The target is the probable chemoreceptor glutamine deamidase CheD from an unclassified member of the Spirochaetota.

Target sequence, possibly one domain of the protein: MGNGTYVVKMAEISVIENNGGPPLNLKTTLGSCVGIILTDKKSGVHGLAHIMLPEMLKRDTSLGKYADTAIPALLTEMKEKGAKQKDIRAFLLGGACMFSFTGSVGMAVIGDRNVEAAQRMLGEFDIPVVFQETGGNSGRTVLFNSGTGKVSIKTLQKIT

Starting minibinder sequence: NEEEETEEEKKEKRMKEMRKQFRKIIKKYLKNPNEDTMSLDDFVKHFAIEFAVALELDPDAVFKESKKIVKEVLNQ

Predicted complex (target, then binder):
């Protein structure tokens, strides 16, 4: 039985259970997108969403794409697997600004908007954010280890 | 007279600007990648979302165009 690492791609959600076997890992690579990790150490149920945008303005079946749909979707799946909402804690990662563009239309930086939307939605569910490493100008590779309950972050090379 | 430029024409101008900027960026990315460099696929995807949001374009369209440019640059 080898280590299971579940790569969570852009707009995806993954929920894992640590039922006393070898630790499972959740891995994602983030730029301006935000990695939202919800962890329930008591039940051993953990999830990661790789959100791209703050909120769903048009109907879209991709629930992992937006902060306002991904967090409820994670919670639903985690509770189905035995998580209790009172025990869930959040880690927020990513939300970088990797590029500078000529001709931008004056909207707020999307990375910051994603972080703000995730924080707001977590607040609506009374889920505390216990770890946050967001912003900056570099991409990140994130690995969550279900055995330790810790996240590892590798800051990627800036291309400018 | 000021209504001659359609929304599609405005988007094509922004896409043209995307191609220009991405070509410079991807050439720099390709020079010296190492184990700390974001993968090419992820890099292109992250460029596409940031550019598309900044310039009000469809991220999927920007991603597809960016992949075409990667192929062009690799064939030089």
């Amino acid at each position: 039985m080898g280590n299971g690492t579940y790569v969570v791609k852009m707009a995806e959600i993954s929920v894992i259970e640590n039922n006393g076997g070898p630790p499972l890992n959740l891995k994602t690579t983030l730029g301006s997108c935000v990695g939202i990790i919800l962890t329930d150490k008591k039940s051993g149920v953990h999830g990661l969403a790789h959100i791209m945008l703050p909120e769903m303005l048009k109907r879209d079946t991709s629930l992992g794409k937006y902060a306002d749909t991904a967090i409820p979707a994670l919670l639903t799946e985690m509770k189905e697997k035995g998580a209790k909402q009172k025990d869930i804690r959040a880690f927020l990662l990513g939300g970088a600004c990797m590029f500078s563009f000529t001709g931008s239309v004056g909207m707020a930086v999307i990375g910051d908007r994603n972080v703000e939307a995730a924080q707001r939605m977590l607040g609506e569910f009374d889920i505390p954010v216990v770890f946050q490493e967001t912003g900056g100008n570099s991409g990140r590779t994130v690995l969550f280890n279900s055995g330790t309950g810790k996240v590892s972050i590798k800051t990627l090379q800036k291309i400018t | 007279n000021e209504e001659e430029e359609t929304e599609e024409e405005k988007k094509e101008k922004r896409m043209k600007e995307m191609r220009k900027q991405f070509r410079k960026i991807i050439k720099k990315y390709l020079k010296n990648p190492n184990e700390d460099t974001m993968s090419l696929d992820d890099f292109v995807k992250h460029f596409a979302i940031e550019f598309a949001v900044a310039l009000e374009l469809d991220p999927d369209a920007v991603f597809k165009e960016s992949k075409k440019i990667v192929k062009e640059v690799l064939n030089q």

Every structure and binding effect described here is predicted by computation, not measured.

## Variant 1

The starting binder is the first parent, the design to beat. Its loop residue Met38 touches target Thr29, Met98 and Leu156, while Glu50 in helix 2 hydrogen-bonds to the backbone of target Met98 and Phe99. What does Met38Glu/Glu50Lys do?

Result: A large predicted loss, with no reliable placement of the binder. Charging a hydrophobic contact and replacing a hydrogen-bond acceptor with a donor could each be responsible.

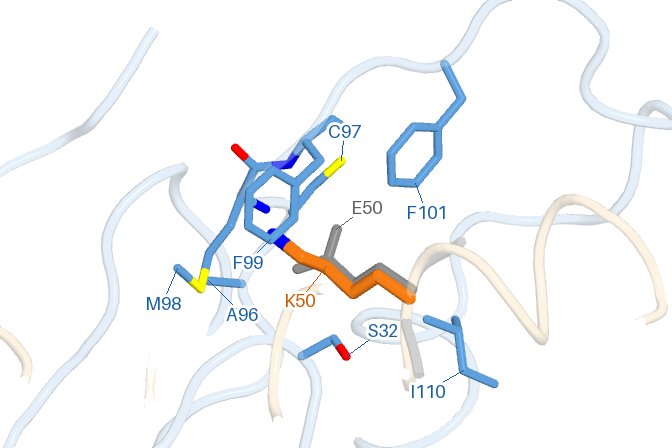
Glu50Lys overlaid on the parent's pose near target Met98 and Phe99, with the old side chain gray, the new one orange and target residues blue. Dashes in these pictures mark polar contacts in a single prediction; only those that persist from model to model count as bonds in the text.

## Variant 2

Binder Ala54, in helix 2, touches target Phe101 and shares a backbone hydrogen bond with Val105. How does Met38Asp/Ala54Met fare?

Result: It comes out far behind in the prediction, and its pose is uncertain. Aspartate may suit the greasy site poorly, or methionine may crowd the close backbone approach.

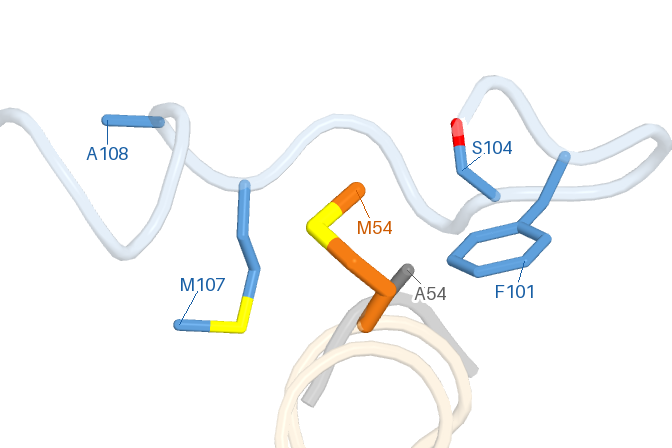
Ala54Met overlaid on the parent's pose near target Phe101, Ser104 and Met107.

## Variant 3

Binder Phe51, next to Glu50, rests against target Phe101. What follows from Glu50Gln/Phe51Tyr?

Result: Predicted binding is essentially unchanged, so the parent stays. Gln50 keeps both backbone hydrogen bonds and Tyr51 still meets Phe101. Position 50 apparently needs suitable reach and an acceptor more than a charge.

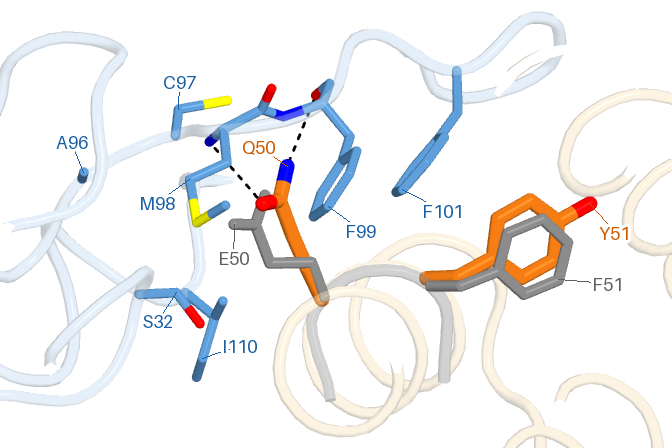
Glu50Gln/Phe51Tyr near target Met98, Phe99 and Phe101.

## Variant 4

In binder helix 1, Lys28 touches target Ile159 and hydrogen-bonds to the Thr160 backbone. In helix 2, Ile49 touches target Met52. What about Lys28His/Ile49Phe?

Result: The pair is predicted to diminish binding sharply. His28 has no lasting target contact, Phe49 additionally reaches target Met10 and Cys33, and the binder shifts. The larger ring may displace helix 2, though its effect is not isolated.

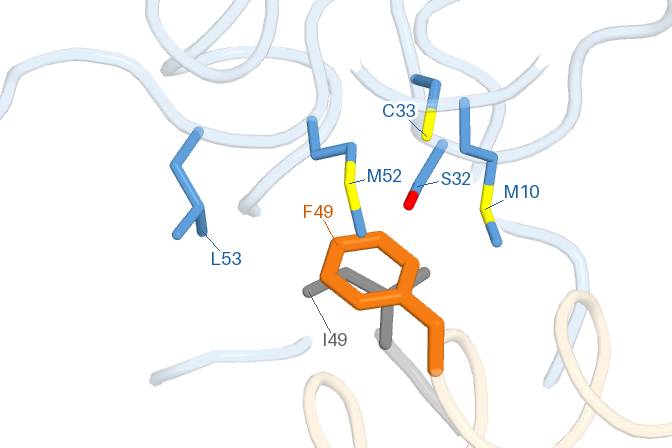
Ile49Phe near target Met10, Cys33 and Met52.

## Variant 5

Binder His46, in helix 2, sits among target Met10, Leu30, Cys33 and Met98 and hydrogen-bonds to the Gly31 backbone. How does Lys28Leu/His46Trp compare?

Result: The prediction puts it far behind and finds no dependable pose. Tryptophan is probably too bulky for this enclosed site, although Leu28 also gives up a hydrogen-bonding group.

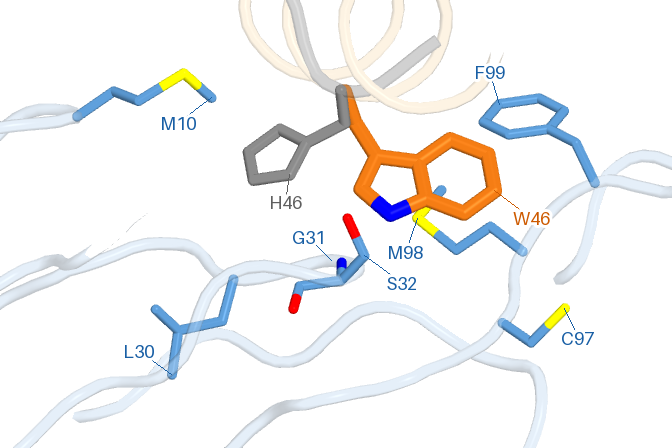
His46Trp overlaid on the parent's pose near target Met10, Gly31 and Met98.

## Variant 6

Binder Glu50 and Phe51 both touch target Phe101. What happens with Glu50Trp/Phe51Lys?

Result: The predicted loss is large. Trp50 touches only target Phe99, and Lys51 makes no consistent contact. Tryptophan cannot accept the backbone hydrogen bonds that glutamate did, a likely part of the cost.

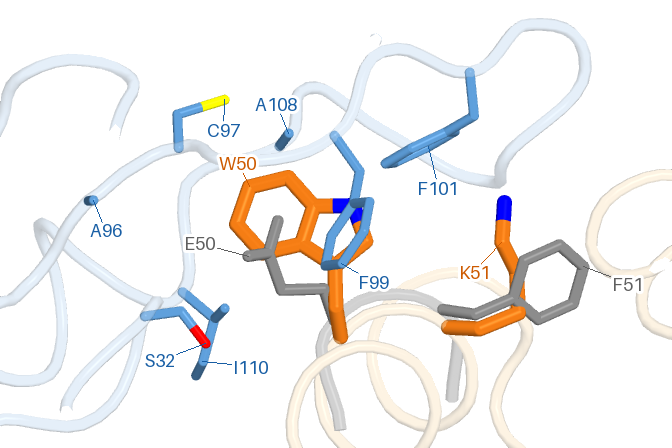
Glu50Trp/Phe51Lys near target Cys97, Phe99 and Phe101.

## Variant 7

Glu56, in the binder loop after helix 2, only grazes target Val105. Where does Glu50Lys/Glu56Met land?

Result: Far behind in the prediction, without a trustworthy pose. Lys50 has now done poorly with two different partners, which suggests it is the problem, although it is never tested alone.

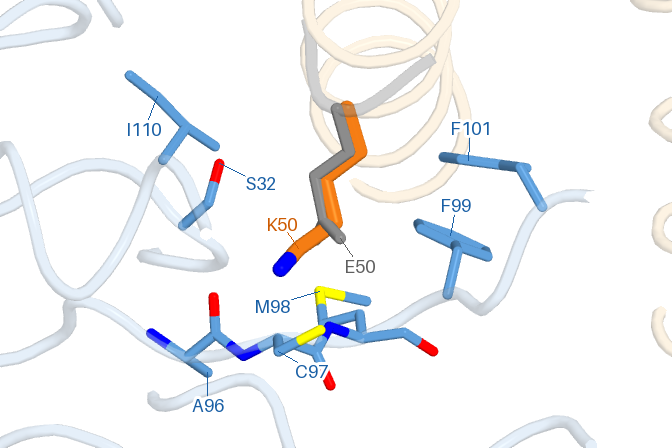
Glu50Lys overlaid on the parent's pose near target Cys97, Met98 and Phe99.

## Variant 8

Binder Gln21, in helix 1, touches target Phe101 and hydrogen-bonds to the Thr102 backbone. Phe47, in helix 2, meets target Phe99 and Phe101. What does Gln21Arg/Phe47Leu do?

Result: It is predicted to diminish binding. Arg21 bonds to the target Ser100 backbone instead, Leu47 retains only Phe99, and binder Thr37 loses its bond to target Gln157. Removing a ring from this aromatic cluster may contribute.

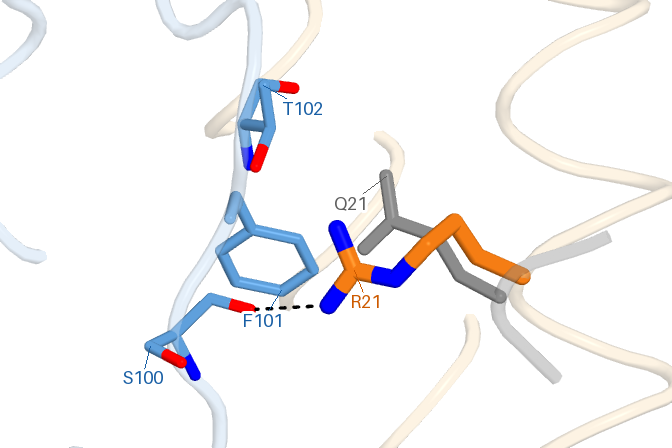
Gln21Arg near target Ser100, Phe101 and Thr102.

## Variant 9

Binder Glu50 and Ala54 hold the target backbone at Met98, Phe99 and Val105. What is the effect of shortening both with Glu50Asn/Ala54Gly?

Result: A predicted loss. Asn50 bonds to target Ser32 instead of its former backbone partners, and Gly54 scarcely reaches Val105. Asparagine seems too short, and glycine may loosen the helix.

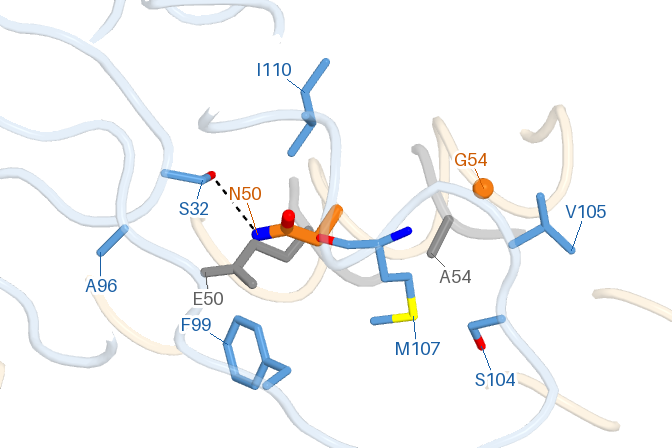
Glu50Asn/Ala54Gly near target Ser32, Phe99 and Val105.

## Variant 10

Binder Ile49 touches target Met52, and Leu55, at the end of helix 2, lies against target Gly103 and Ser104. How does Ile49Leu/Leu55Lys fare?

Result: It comes out ahead in the prediction and becomes the parent. Leu49 keeps the Met52 contact, while Lys55 hydrogen-bonds to the target Thr102 backbone as binder Gln21 lets go of it. Lysine may suit the exposed loop backbone and leucine generally favors helices, so either could account for the gain.

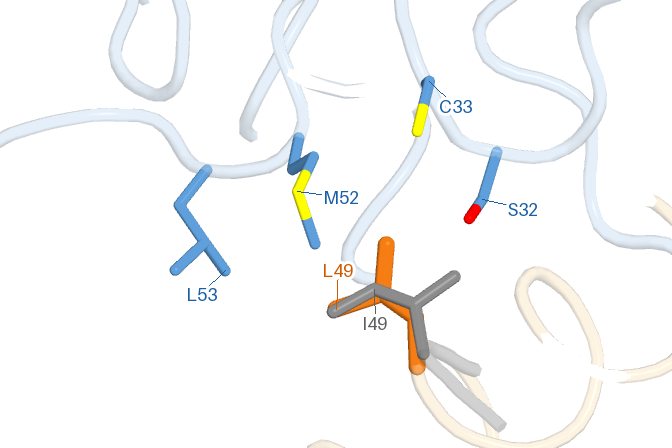
Ile49Leu near target Cys33, Met52 and Leu53.

## Variant 11

In binder helix 1, Glu17 brushes target Thr102 and Lys28 bonds to the Thr160 backbone. What comes of Glu17Val/Lys28Pro?

Result: Predicted binding falls. Neither new residue holds a target contact, and binder Phe43 loses target Met98. Proline probably distorts the helix.

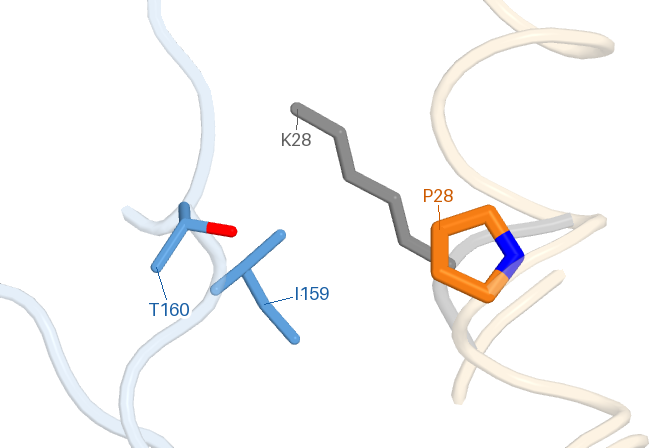
Lys28Pro near target Ile159 and Thr160.

## Variant 12

Binder Lys28 holds target Thr160, while Asp42, in helix 2, only skims target Thr29. What about Lys28Ser/Asp42Glu?

Result: The prediction is about level, and the parent stays. Ser28 hardly reaches the target, but the longer Glu42 hydrogen-bonds to Thr29. The effects may cancel, or both may be minor.

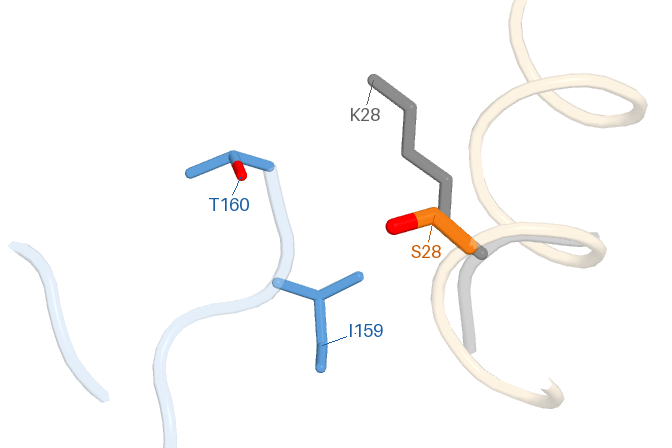
Lys28Ser near target Ile159 and Thr160.

## Variant 13

Binder loop residue Asp36 forms a salt bridge with target Lys154 and a backbone hydrogen bond with Gln157. His46 bonds to the target Gly31 backbone. What does Asp36Lys/His46Asn do?

Result: The pair is predicted to boost binding and becomes the parent. Lys36 gives up the salt bridge but keeps the backbone bond. Asn46 bonds to the backbones of both target Gly31 and Ser32 and still touches Met98. A compact, neutral amide plausibly fits this site well, though the two mutations are not separated.

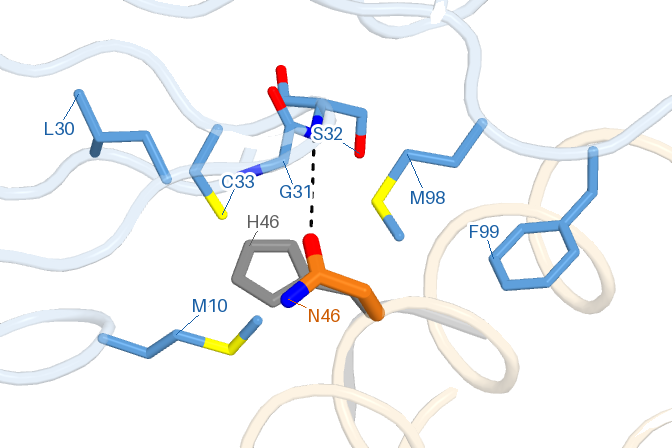
His46Asn near target Gly31, Ser32 and Met98.

## Variant 14

Binder Gln21 now lies only loosely against target Ser100 and Phe101, while Asn46 bonds to Gly31 and Ser32. How does Gln21Ala/Asn46Asp compare?

Result: It comes out behind in the prediction. Ala21 loses touch with the target, and Asp46 bonds to Ser32 but no longer to Gly31. Aspartate lacks the amide's hydrogen-bond donor and may be costly to bury.

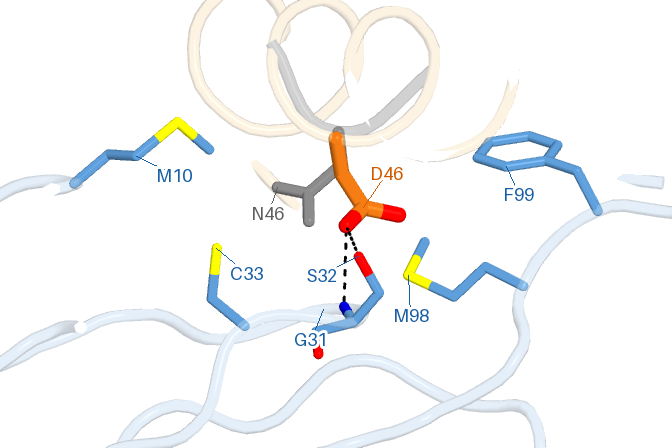
Asn46Asp near target Gly31, Ser32 and Met98.

## Variant 15

Binder Glu50 retains its bonds to target Met98 and Phe99, and Glu56 now rests against target Val105. What follows from Glu50Arg/Glu56Ala?

Result: A steep predicted loss, with the binder's position unresolved. Like lysine, arginine probably cannot replace an acceptor facing backbone NH groups. Shortening residue 56 may add to the cost.

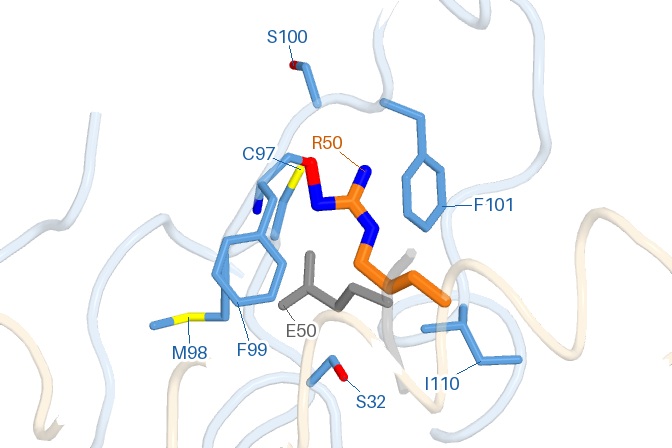
Glu50Arg overlaid on the parent's pose near target Met98, Phe99 and Phe101.

## Variant 16

Binder Phe47 and Phe51 both meet target Phe101, and Phe47 also meets Phe99. What happens with Phe47Trp/Phe51His?

Result: Predicted binding holds roughly steady, and the parent is kept. Trp47 retains Phe99, but neither new ring stays against Phe101. Those contacts seem dispensable, so losing Phe101 at position 47 is unlikely to explain variant 8 by itself.

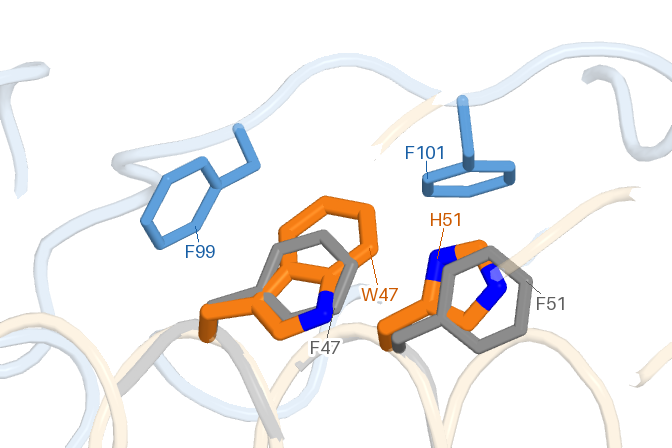
Phe47Trp/Phe51His near target Phe99 and Phe101.

## Variant 17

Binder Asn46 bonds to the target Gly31 and Ser32 backbones, and Glu56 touches target Val105. Where does Asn46Gln/Glu56Gly land?

Result: It is predicted to diminish binding greatly. Gln46 keeps both bonds but loses target Met98, and Gly56 leaves Val105. Binder loop residues 34 to 36 lose their hydrogen bonds to target Lys154 and Gln157, while binder Asp60 and Phe63 gain contacts. The longer amide may reposition the binder, though glycine could also contribute.

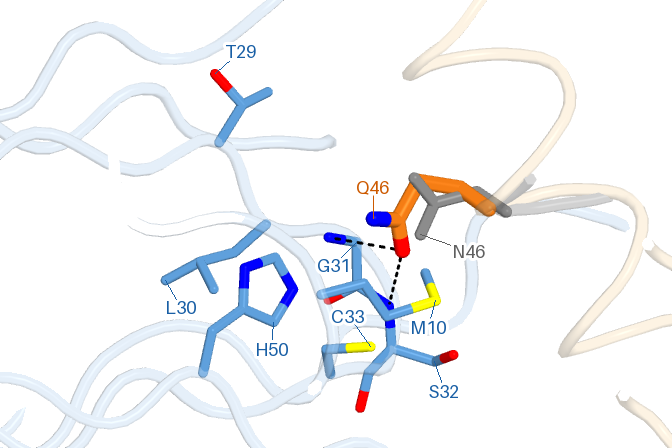
Asn46Gln near target Gly31, Ser32 and Cys33.

## What the predictions favor

The best design is variant 13, carrying Asp36Lys/His46Asn/Ile49Leu/Leu55Lys. It comes out far ahead of the start in the prediction, with a confidently modelled interface.

Final sequence: NEEEETEEEKKEKRMKEMRKQFRKIIKKYLKNPNEKTMSLDDFVKNFALEFAVAKELDPDAVFKESKKIVKEVLNQ

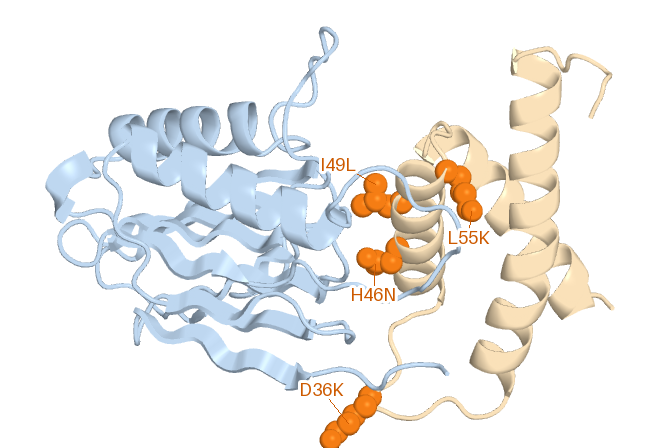
The final complex, with the target pale blue, the binder pale orange and side chains that differ from the start as orange spheres.

Because mutations came in pairs, preferences at single positions are inferences. The predictions favor a helix 2 that hydrogen-bonds to the target's loop backbones. Binder position 50 wants glutamate, or glutamine, to reach target Met98 and Phe99. Position 46 does best with asparagine against target Gly31 and Ser32, and Ala54 allows a close approach to Val105.

Hydrophobic side chains surround these bonds: binder Met38 and Phe43 against target Met98, an aromatic residue at 47 against Phe99, and leucine at 49 against Met52. At the edges, binder Lys55 and Lys28 bond to the backbones of target Thr102 and Thr160. Position 51 tolerates other rings, and the salt bridge at 36 appears unnecessary.

The predictions argue most consistently against a positive charge at binder position 50. They also discourage tryptophan or asparagine there; tryptophan, glutamine or aspartate at 46; acidic residues at 38; phenylalanine at 49; methionine or glycine at 54; and proline within helix 1.